Target, the cobalamin biosynthesis protein CbiX from Nitrosomonadales: MASAIILFAHGARDPEWARPFHGILARLQQILPDTPVMVAYLECVQPTLADAVTQLAEEGTTSITLIPMFLARGGHLKEDLPKRLDLIRQQHPELNFNISPAIGEVDAILQNLADWVYQEHQRNKKPA

Starting minibinder, 63 residues: SAEIEDALQRAREAAFRAMYRYLDERMAERGDLSDQAKLRRDIILILFQGFLYEVYQEAVEAQ

Computed backbone of the complex, before any changes:
Amino acid sequence: MASAIILFAHGARDPEWARPFHGILARLQQILPDTPVMVAYLECVQPTLADAVTQLAEEGTTSITLIPMFLARGGHLKEDLPKRLDLIRQQHPELNFNISPAIGEVDAILQNLADWVYQEHQRNKKPA
Amino acid sequence: SAEIEDALQRAREAAFRAMYRYLDERMAERGDLSDQAKLRRDIILILFQGFLYEVYQEAVEAQ
Repeated sequence: MASAIILFAHGARDPEWARPFHGILARLQQILPDTPVMVAYLECVQPTLADAVTQLAEEGTTSITLIPMFLARGGHLKEDLPKRLDLIRQQHPELNFNISPAIGEVDAILQNLADWVYQEHQRNKKPA
Repeated sequence: SAEIEDALQRAREAAFRAMYRYLDERMAERGDLSDQAKLRRDIILILFQGFLYEVYQEAVEAQ
């Protein structure tokens, strides 16, 4: 069972927009060297989500973990992402998709940010 | 209009670059270039992109 990961991002025309995702991808490649990891974009930049899925399927992938790299699943993505996935499933009926919460809703991420805030507060209390 | 949407996208991208520069400057001032600090920077930037996207969409819809 060949699994892959897609980090799904907004996209932008400015190439600097992609740099944090390349940082995450590099770390994942160290942890999961045999698992394909791709960044896919909603707009402005290739590959799109559909293109990334097609590429992974052509490479033999049968299971995809989709990580929405967003603050939350609400807002404009609430209805749009399921519709996009329905179309992709129709094109790739043998693929299994596992969709995580958006990263802004993940407890481990929020805990890491809270720890950082605490440390910043402690630094402001320390004498020079 | 396409002109307004382009201006809003440029503003979104400029805000992102400013945040990136700010976070890098904070890390340099603290002398903290650890992998953990870089990961936190990347996470903050990714969450900030989500915020900018929502602000951008609201601005477009207000037109």

The binder presented two helices to the target. Its second helix lay along a hydrophobic surface formed by the target's Trp17, Pro20, Phe21, Met69, Leu71, Ile103, Ile109, Leu113 and Trp116, while its first ran past a charged edge that included Arg13, Asp14, Glu16 and Arg19. All structures and binding outcomes here were predicted by computer, and none was measured.

## Mutant 1: R40Q and Y53F

The R40Q/Y53F mutant was predicted to enhance affinity. In the binder's second helix, Arg40 had rested against the target's Asn112 and Trp116, which the shorter, neutral Gln40 only grazed. Phe53 kept the tyrosine's contacts with target His10 and Leu42, suggesting that the hydroxyl was dispensable. The contacts did not explain the gain or assign it to either substitution. Both were carried forward in the current lead.

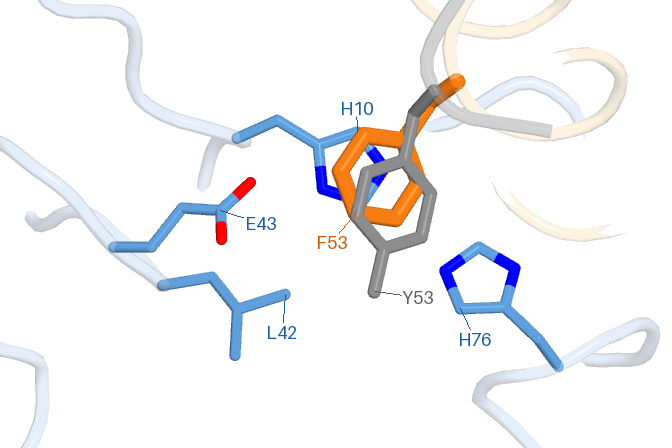
Y53F beside target His10, Leu42, Glu43 and His76, with the old side chain in gray, the new one in orange and target residues in blue. In every panel, a dashed line is a polar contact in that particular model; the discussion ignores those that don't recur across predictions.

## Mutant 2: R17Y and I43L

With R17Y and I43L, modelled engagement with the target faded. The binder's Arg17, in the first helix, had formed a salt bridge with target Asp14, whereas Tyr17 found no stable partner. Leu43 met target Ile109 just as isoleucine had. The lost charge pair was a plausible cause, although nearby contacts also shifted. Neither substitution was kept.

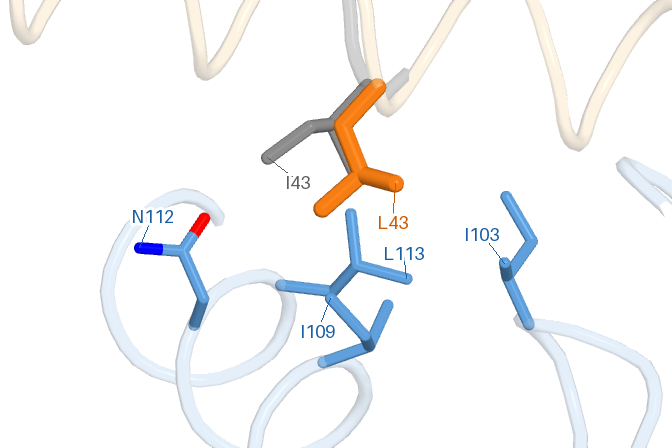
I43L among target Ile103, Ile109, Asn112 and Leu113.

## Mutant 3: L39I and Q49R

L39I with Q49R was flagged for a large predicted loss of affinity and dropped. In the current lead, Leu39 leaned on target Arg27, while Gln49 lay against target Trp17 and Phe21 and hydrogen-bonded to the Trp17 backbone. The mutant could not be placed reliably, so its contacts were unknown. A long, charged arginine may have fitted poorly in that aromatic setting.

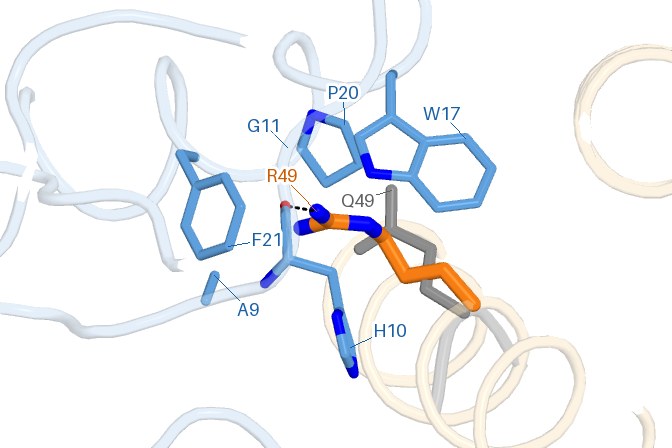
Q49R near target His10, Trp17, Pro20 and Phe21.

## Mutant 4: L47Y and E54D

L47Y and E54D decreased computed affinity relative to the current lead, which was retained. The binder's Leu47 sat against target Leu71, Ile103 and Leu113. Tyr47 reached further, to Gly104, Ile109 and Leu110, and hydrogen-bonded to the Ile103 backbone. Shortening binder Glu54 to aspartate, however, removed a hydrogen bond to target His76. That loss, or crowding by the ring, may have outweighed the added contacts.

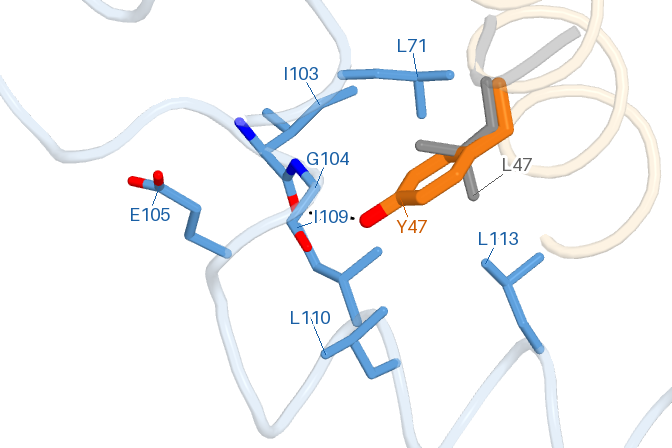
L47Y among target Leu71, Ile103, Gly104, Ile109, Leu110 and Leu113.

## Mutant 5: E13K and Q40S

Where E13K and Q40S were made, predicted affinity fell sharply. The binder's Glu13 had hydrogen-bonded to the backbone of target Arg13 and sat near the like-charged Asp14, while binder Gln40 made only glancing contact. Lysine might have seemed a natural partner for Asp14, but it could also have been repelled by Arg13. No dependable complex emerged to settle this, and the pair was discarded.

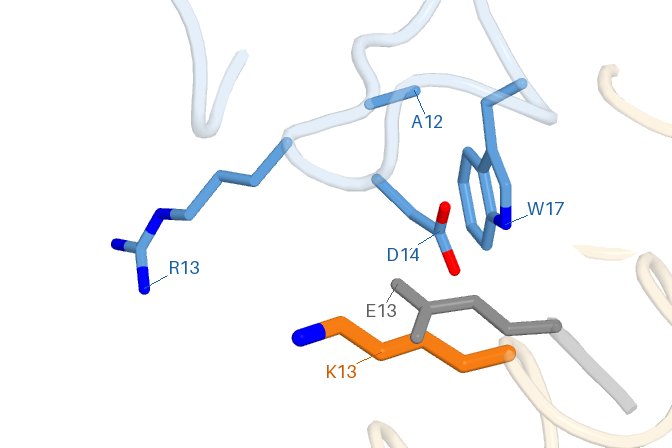
E13K beside target Ala12, Arg13, Asp14 and Trp17.

## Mutant 6: F16V and E29K

Against F16V/E29K, the current lead held a wide advantage in predicted binding and stayed in place. The binder's Phe16 had covered target Glu16, Trp17 and Pro20, while Glu29, further along the first helix, had no lasting contact. The mutant's position on the target was uncertain. Valine, small and less suited to helices, probably could not replace the ring.

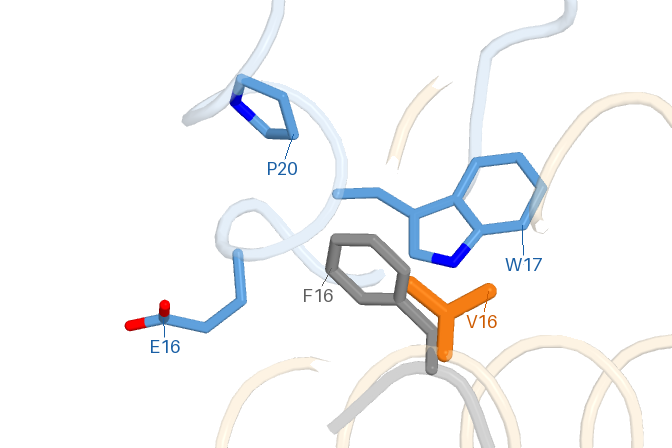
F16V facing target Glu16, Trp17 and Pro20.

## Mutant 7: D42E and L47A

The D42E/L47A mutant was predicted to lower affinity greatly and was set aside. The binder's Asp42 had touched target Pro20 and formed a salt bridge with Arg27. Glutamate preserved the charge but lengthened its reach, while alanine removed most of binder Leu47's hydrophobic bulk. A gap beside target Leu71 and Leu113 was a reasonable explanation, though no trustworthy arrangement was obtained.

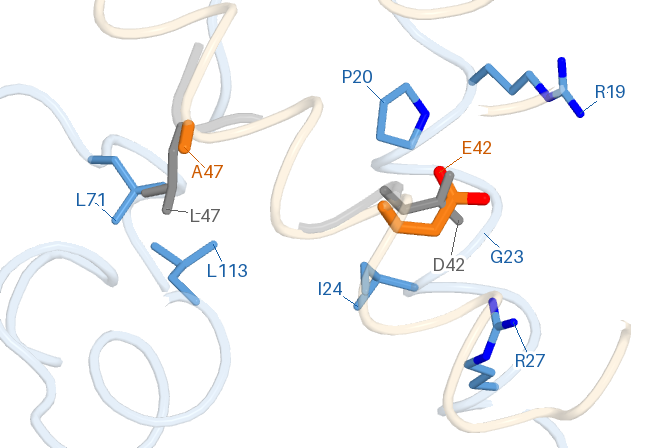
D42E and L47A with target Pro20, Arg27, Leu71 and Leu113.

## Mutant 8: L47I and F51N

With L47I and F51N, engagement was expected to weaken. The binder's Ile47 still met target Leu71 and Leu113 but no longer Ile103, perhaps because isoleucine branches closer to the backbone. Binder Asn51 settled against Leu71, which Phe51 had only brushed, putting a polar amide on a greasy surface. The hydrogen bond from binder Glu54 to target His76 also disappeared. The current lead stood.

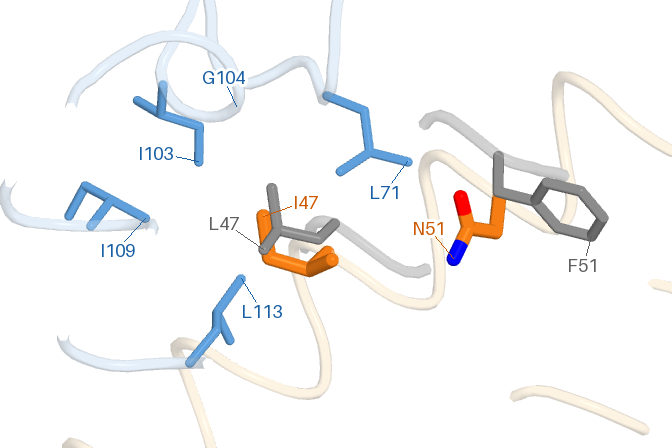
L47I and F51N near target Leu71, Ile103, Ile109 and Leu113.

## Mutant 9: L47W and F51Y

The prediction flagged L47W with F51Y for a severe affinity loss. Both substitutions enlarged binder side chains beside target Leu71, and no convincing binding geometry remained. Tryptophan may have been too bulky for the space leucine occupied, although the added hydroxyl at position 51 could have contributed. Neither was adopted.

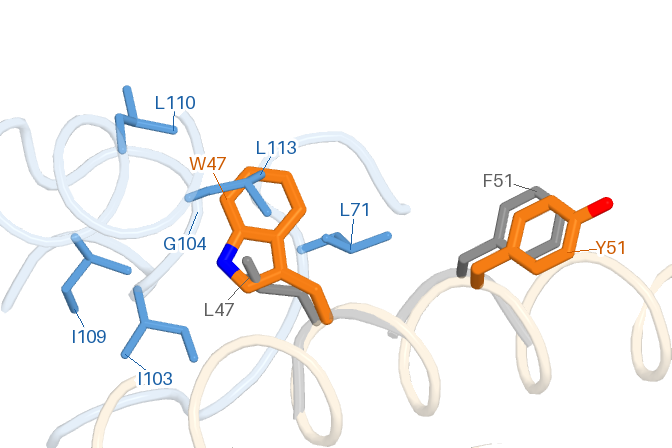
L47W and F51Y near target Leu71, Ile103, Leu110 and Leu113.

## Mutant 10: R12K and D32Q

With R12K and D32Q, computed affinity roughly matched that of the current lead, which was kept. The binder's Lys12 lay against target Trp17 as arginine had, but lost the salt bridge to Glu43. In the binder's loop, Gln32 skimmed target Arg123, where Asp32 had made no consistent contact. The bridge to Glu43 therefore seemed to matter little.

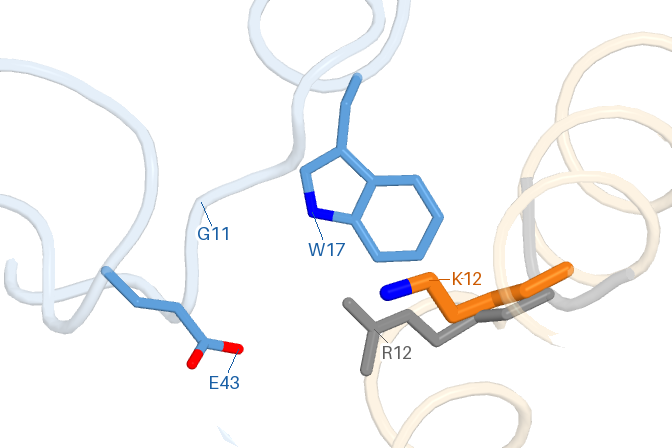
R12K beside target Gly11, Trp17 and Glu43.

## Mutant 11: Y20L and R30F

When Y20L and R30F were introduced, modelled affinity slipped. The binder's Tyr20 had contacted target Arg19 and Pro20 and hydrogen-bonded to Arg19. Leu20 touched Glu16 and Arg19 but could not supply that bond. Binder Phe30 stayed against target Arg123 while giving up arginine's salt bridge to Glu120. Losing these polar interactions may have been costly, and the mutant was dropped.

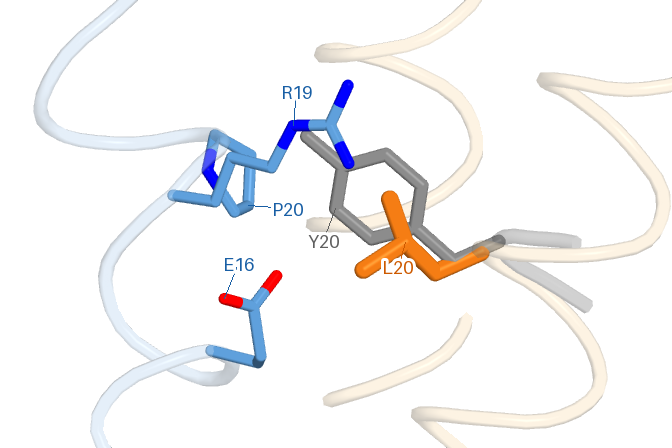
Y20L facing target Glu16, Arg19 and Pro20.

## Mutant 12: D32N and F53R

Between D32N/F53R and the current lead, predicted binding strongly favored keeping the lead. The binder's loop residue Asp32 had no regular partner, whereas its Phe53 nestled against target His10 and Leu42. Replacing that hydrophobic ring with a charge was the likelier cause, but the mutant's placement was too uncertain to confirm it.

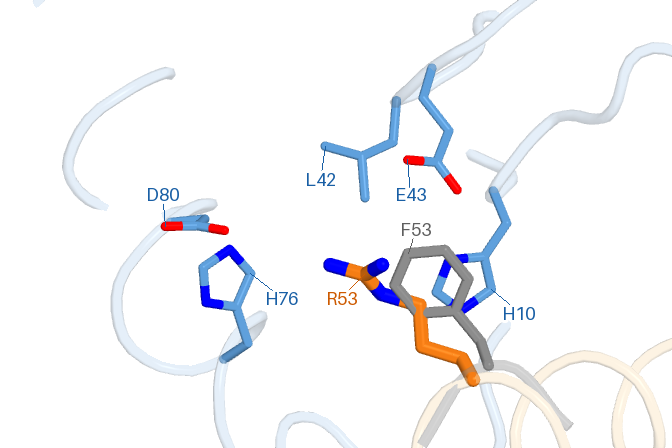
F53R among target His10, Leu42, Glu43, His76 and Asp80.

## Mutant 13: F16L and R30N

F16L with R30N was computed to be strongly affinity-lowering and was not retained. Leucine kept binder position 16 hydrophobic but removed the flat ring beside target Trp17. Asparagine lacked the length and charge with which binder Arg30 had paired with target Glu120. No reliable complex resulted, but together with the valine mutant this hinted at a need for an aromatic residue at 16.

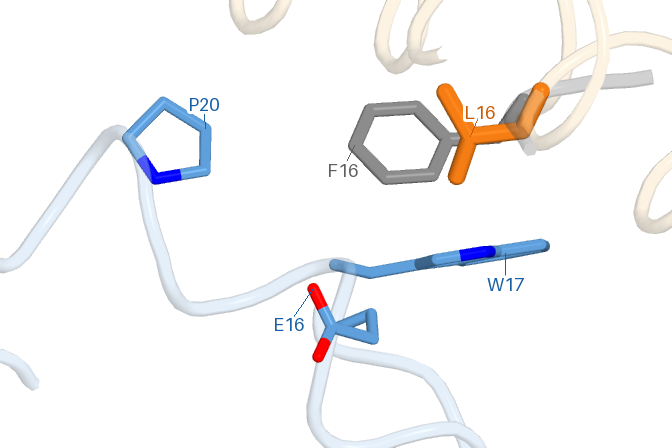
F16L facing target Glu16, Trp17 and Pro20.

## Mutant 14: Y20E and D42V

With Y20E and D42V, predicted engagement dropped steeply, leaving the current lead unchanged. The binder's Tyr20 and Asp42 had both touched target Pro20, while making polar interactions with Arg19 and Arg27, respectively. Removing the ring from one helix and the charge from the other may have loosened both, though the new contacts could not be determined.

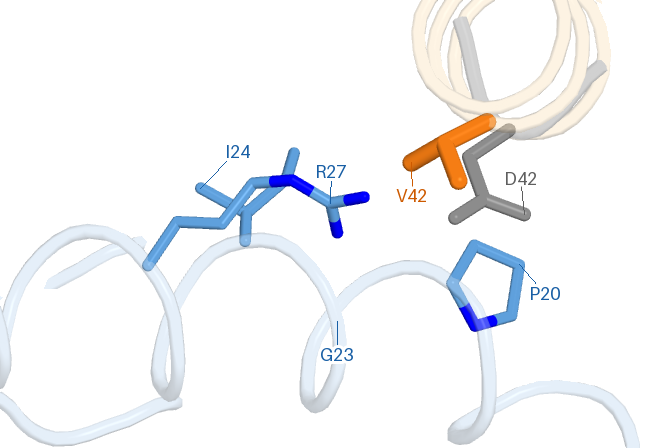
D42V near target Pro20, Gly23, Ile24 and Arg27.

## Mutant 15: F16Y and R30H

F16Y with R30H was flagged for a large predicted affinity gain, and the mutant became the current lead. The binder's Tyr16 kept a ring against target Trp17, though no longer against Glu16 or Pro20. Binder His30 lost the salt bridge to target Glu120 but still touched Arg123, without arginine's like charge. Relief of that repulsion may have helped, yet the phenylalanine and asparagine mutants had also removed the charge and fared worse, each alongside another substitution. The contacts did not account for the size of the gain.

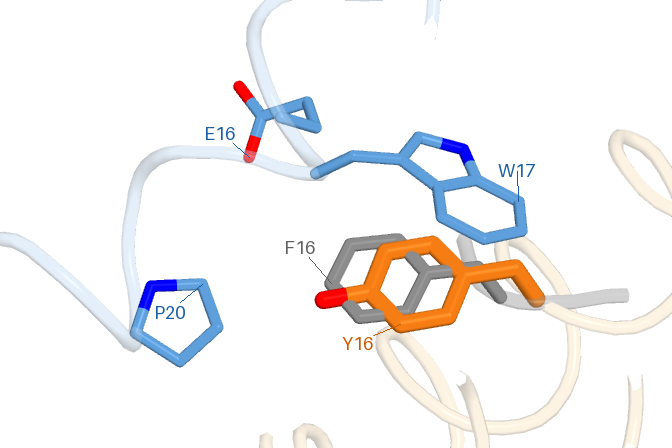
F16Y facing target Glu16, Trp17 and Pro20.

## Mutant 16: D6E and G50S

D6E and G50S increased predicted affinity relative to the current lead, and both were kept. The binder's Asp6 had no persistent contact in that lead, but the longer Glu6 formed a salt bridge with target Arg13. Binder Gly50 had scarcely reached target Leu71, whereas Ser50 pressed against Phe70 and Leu71 and hydrogen-bonded to the Leu71 backbone. Either substitution, or both, could have supplied the benefit.

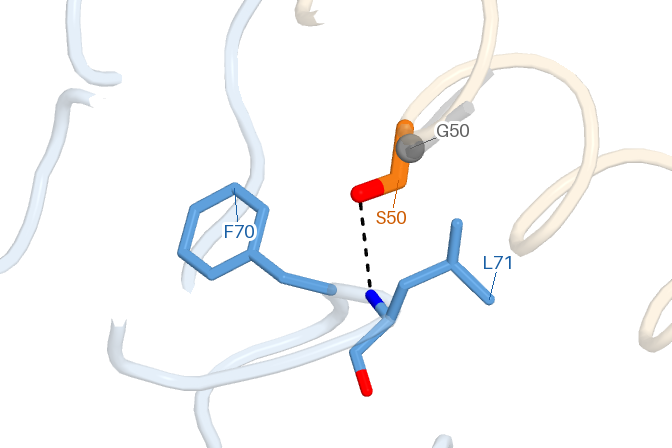
G50S beside target Phe70 and Leu71.

## The resulting design

The best design combined D6E, F16Y, R30H, R40Q, G50S and Y53F. It was predicted to bind far better than the start, with a confidently modelled interface.

Its sequence: SAEIEEALQRAREAAYRAMYRYLDERMAEHGDLSDQAKLQRDIILILFQSFLFEVYQEAVEAQ

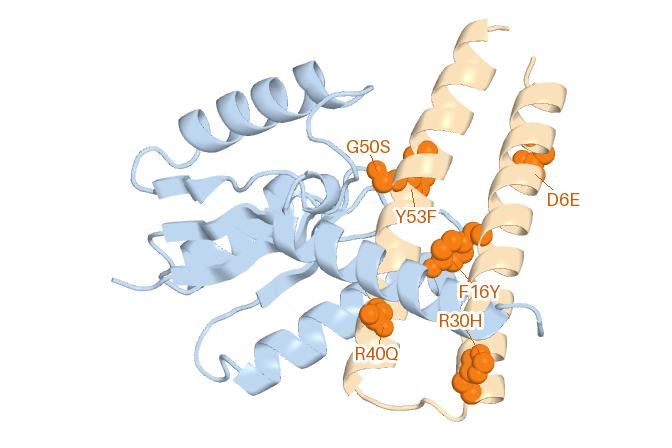
The final complex, with the target in pale blue, the binder in pale orange and side chains that differ from the start as orange spheres.

The predictions favored a binder whose second helix laid Ile43, Ile44, Leu45, Ile46 and Leu47 along the target's hydrophobic surface, with Phe53 against target His10 and Trp17. Around these, the binder's Gln49, Ser50 and Glu54 offered hydrogen bonds to target Trp17, Leu71 and His76, respectively. On the first helix, the preferred combination was acidic residues at 6 and 13 facing target Arg13, tyrosine at 16 against Trp17, and histidine at 30 beside Arg123.

The predictions disfavored mutants that removed the binder's rings at 16 or 20, put positive charge at 13, 49 or 53, replaced Arg17 or Asp42, or gave position 47 a smaller, larger or differently branched side chain than leucine. Because every substitution came with a partner, these preferences remained inferences, best supported at positions 16 and 47.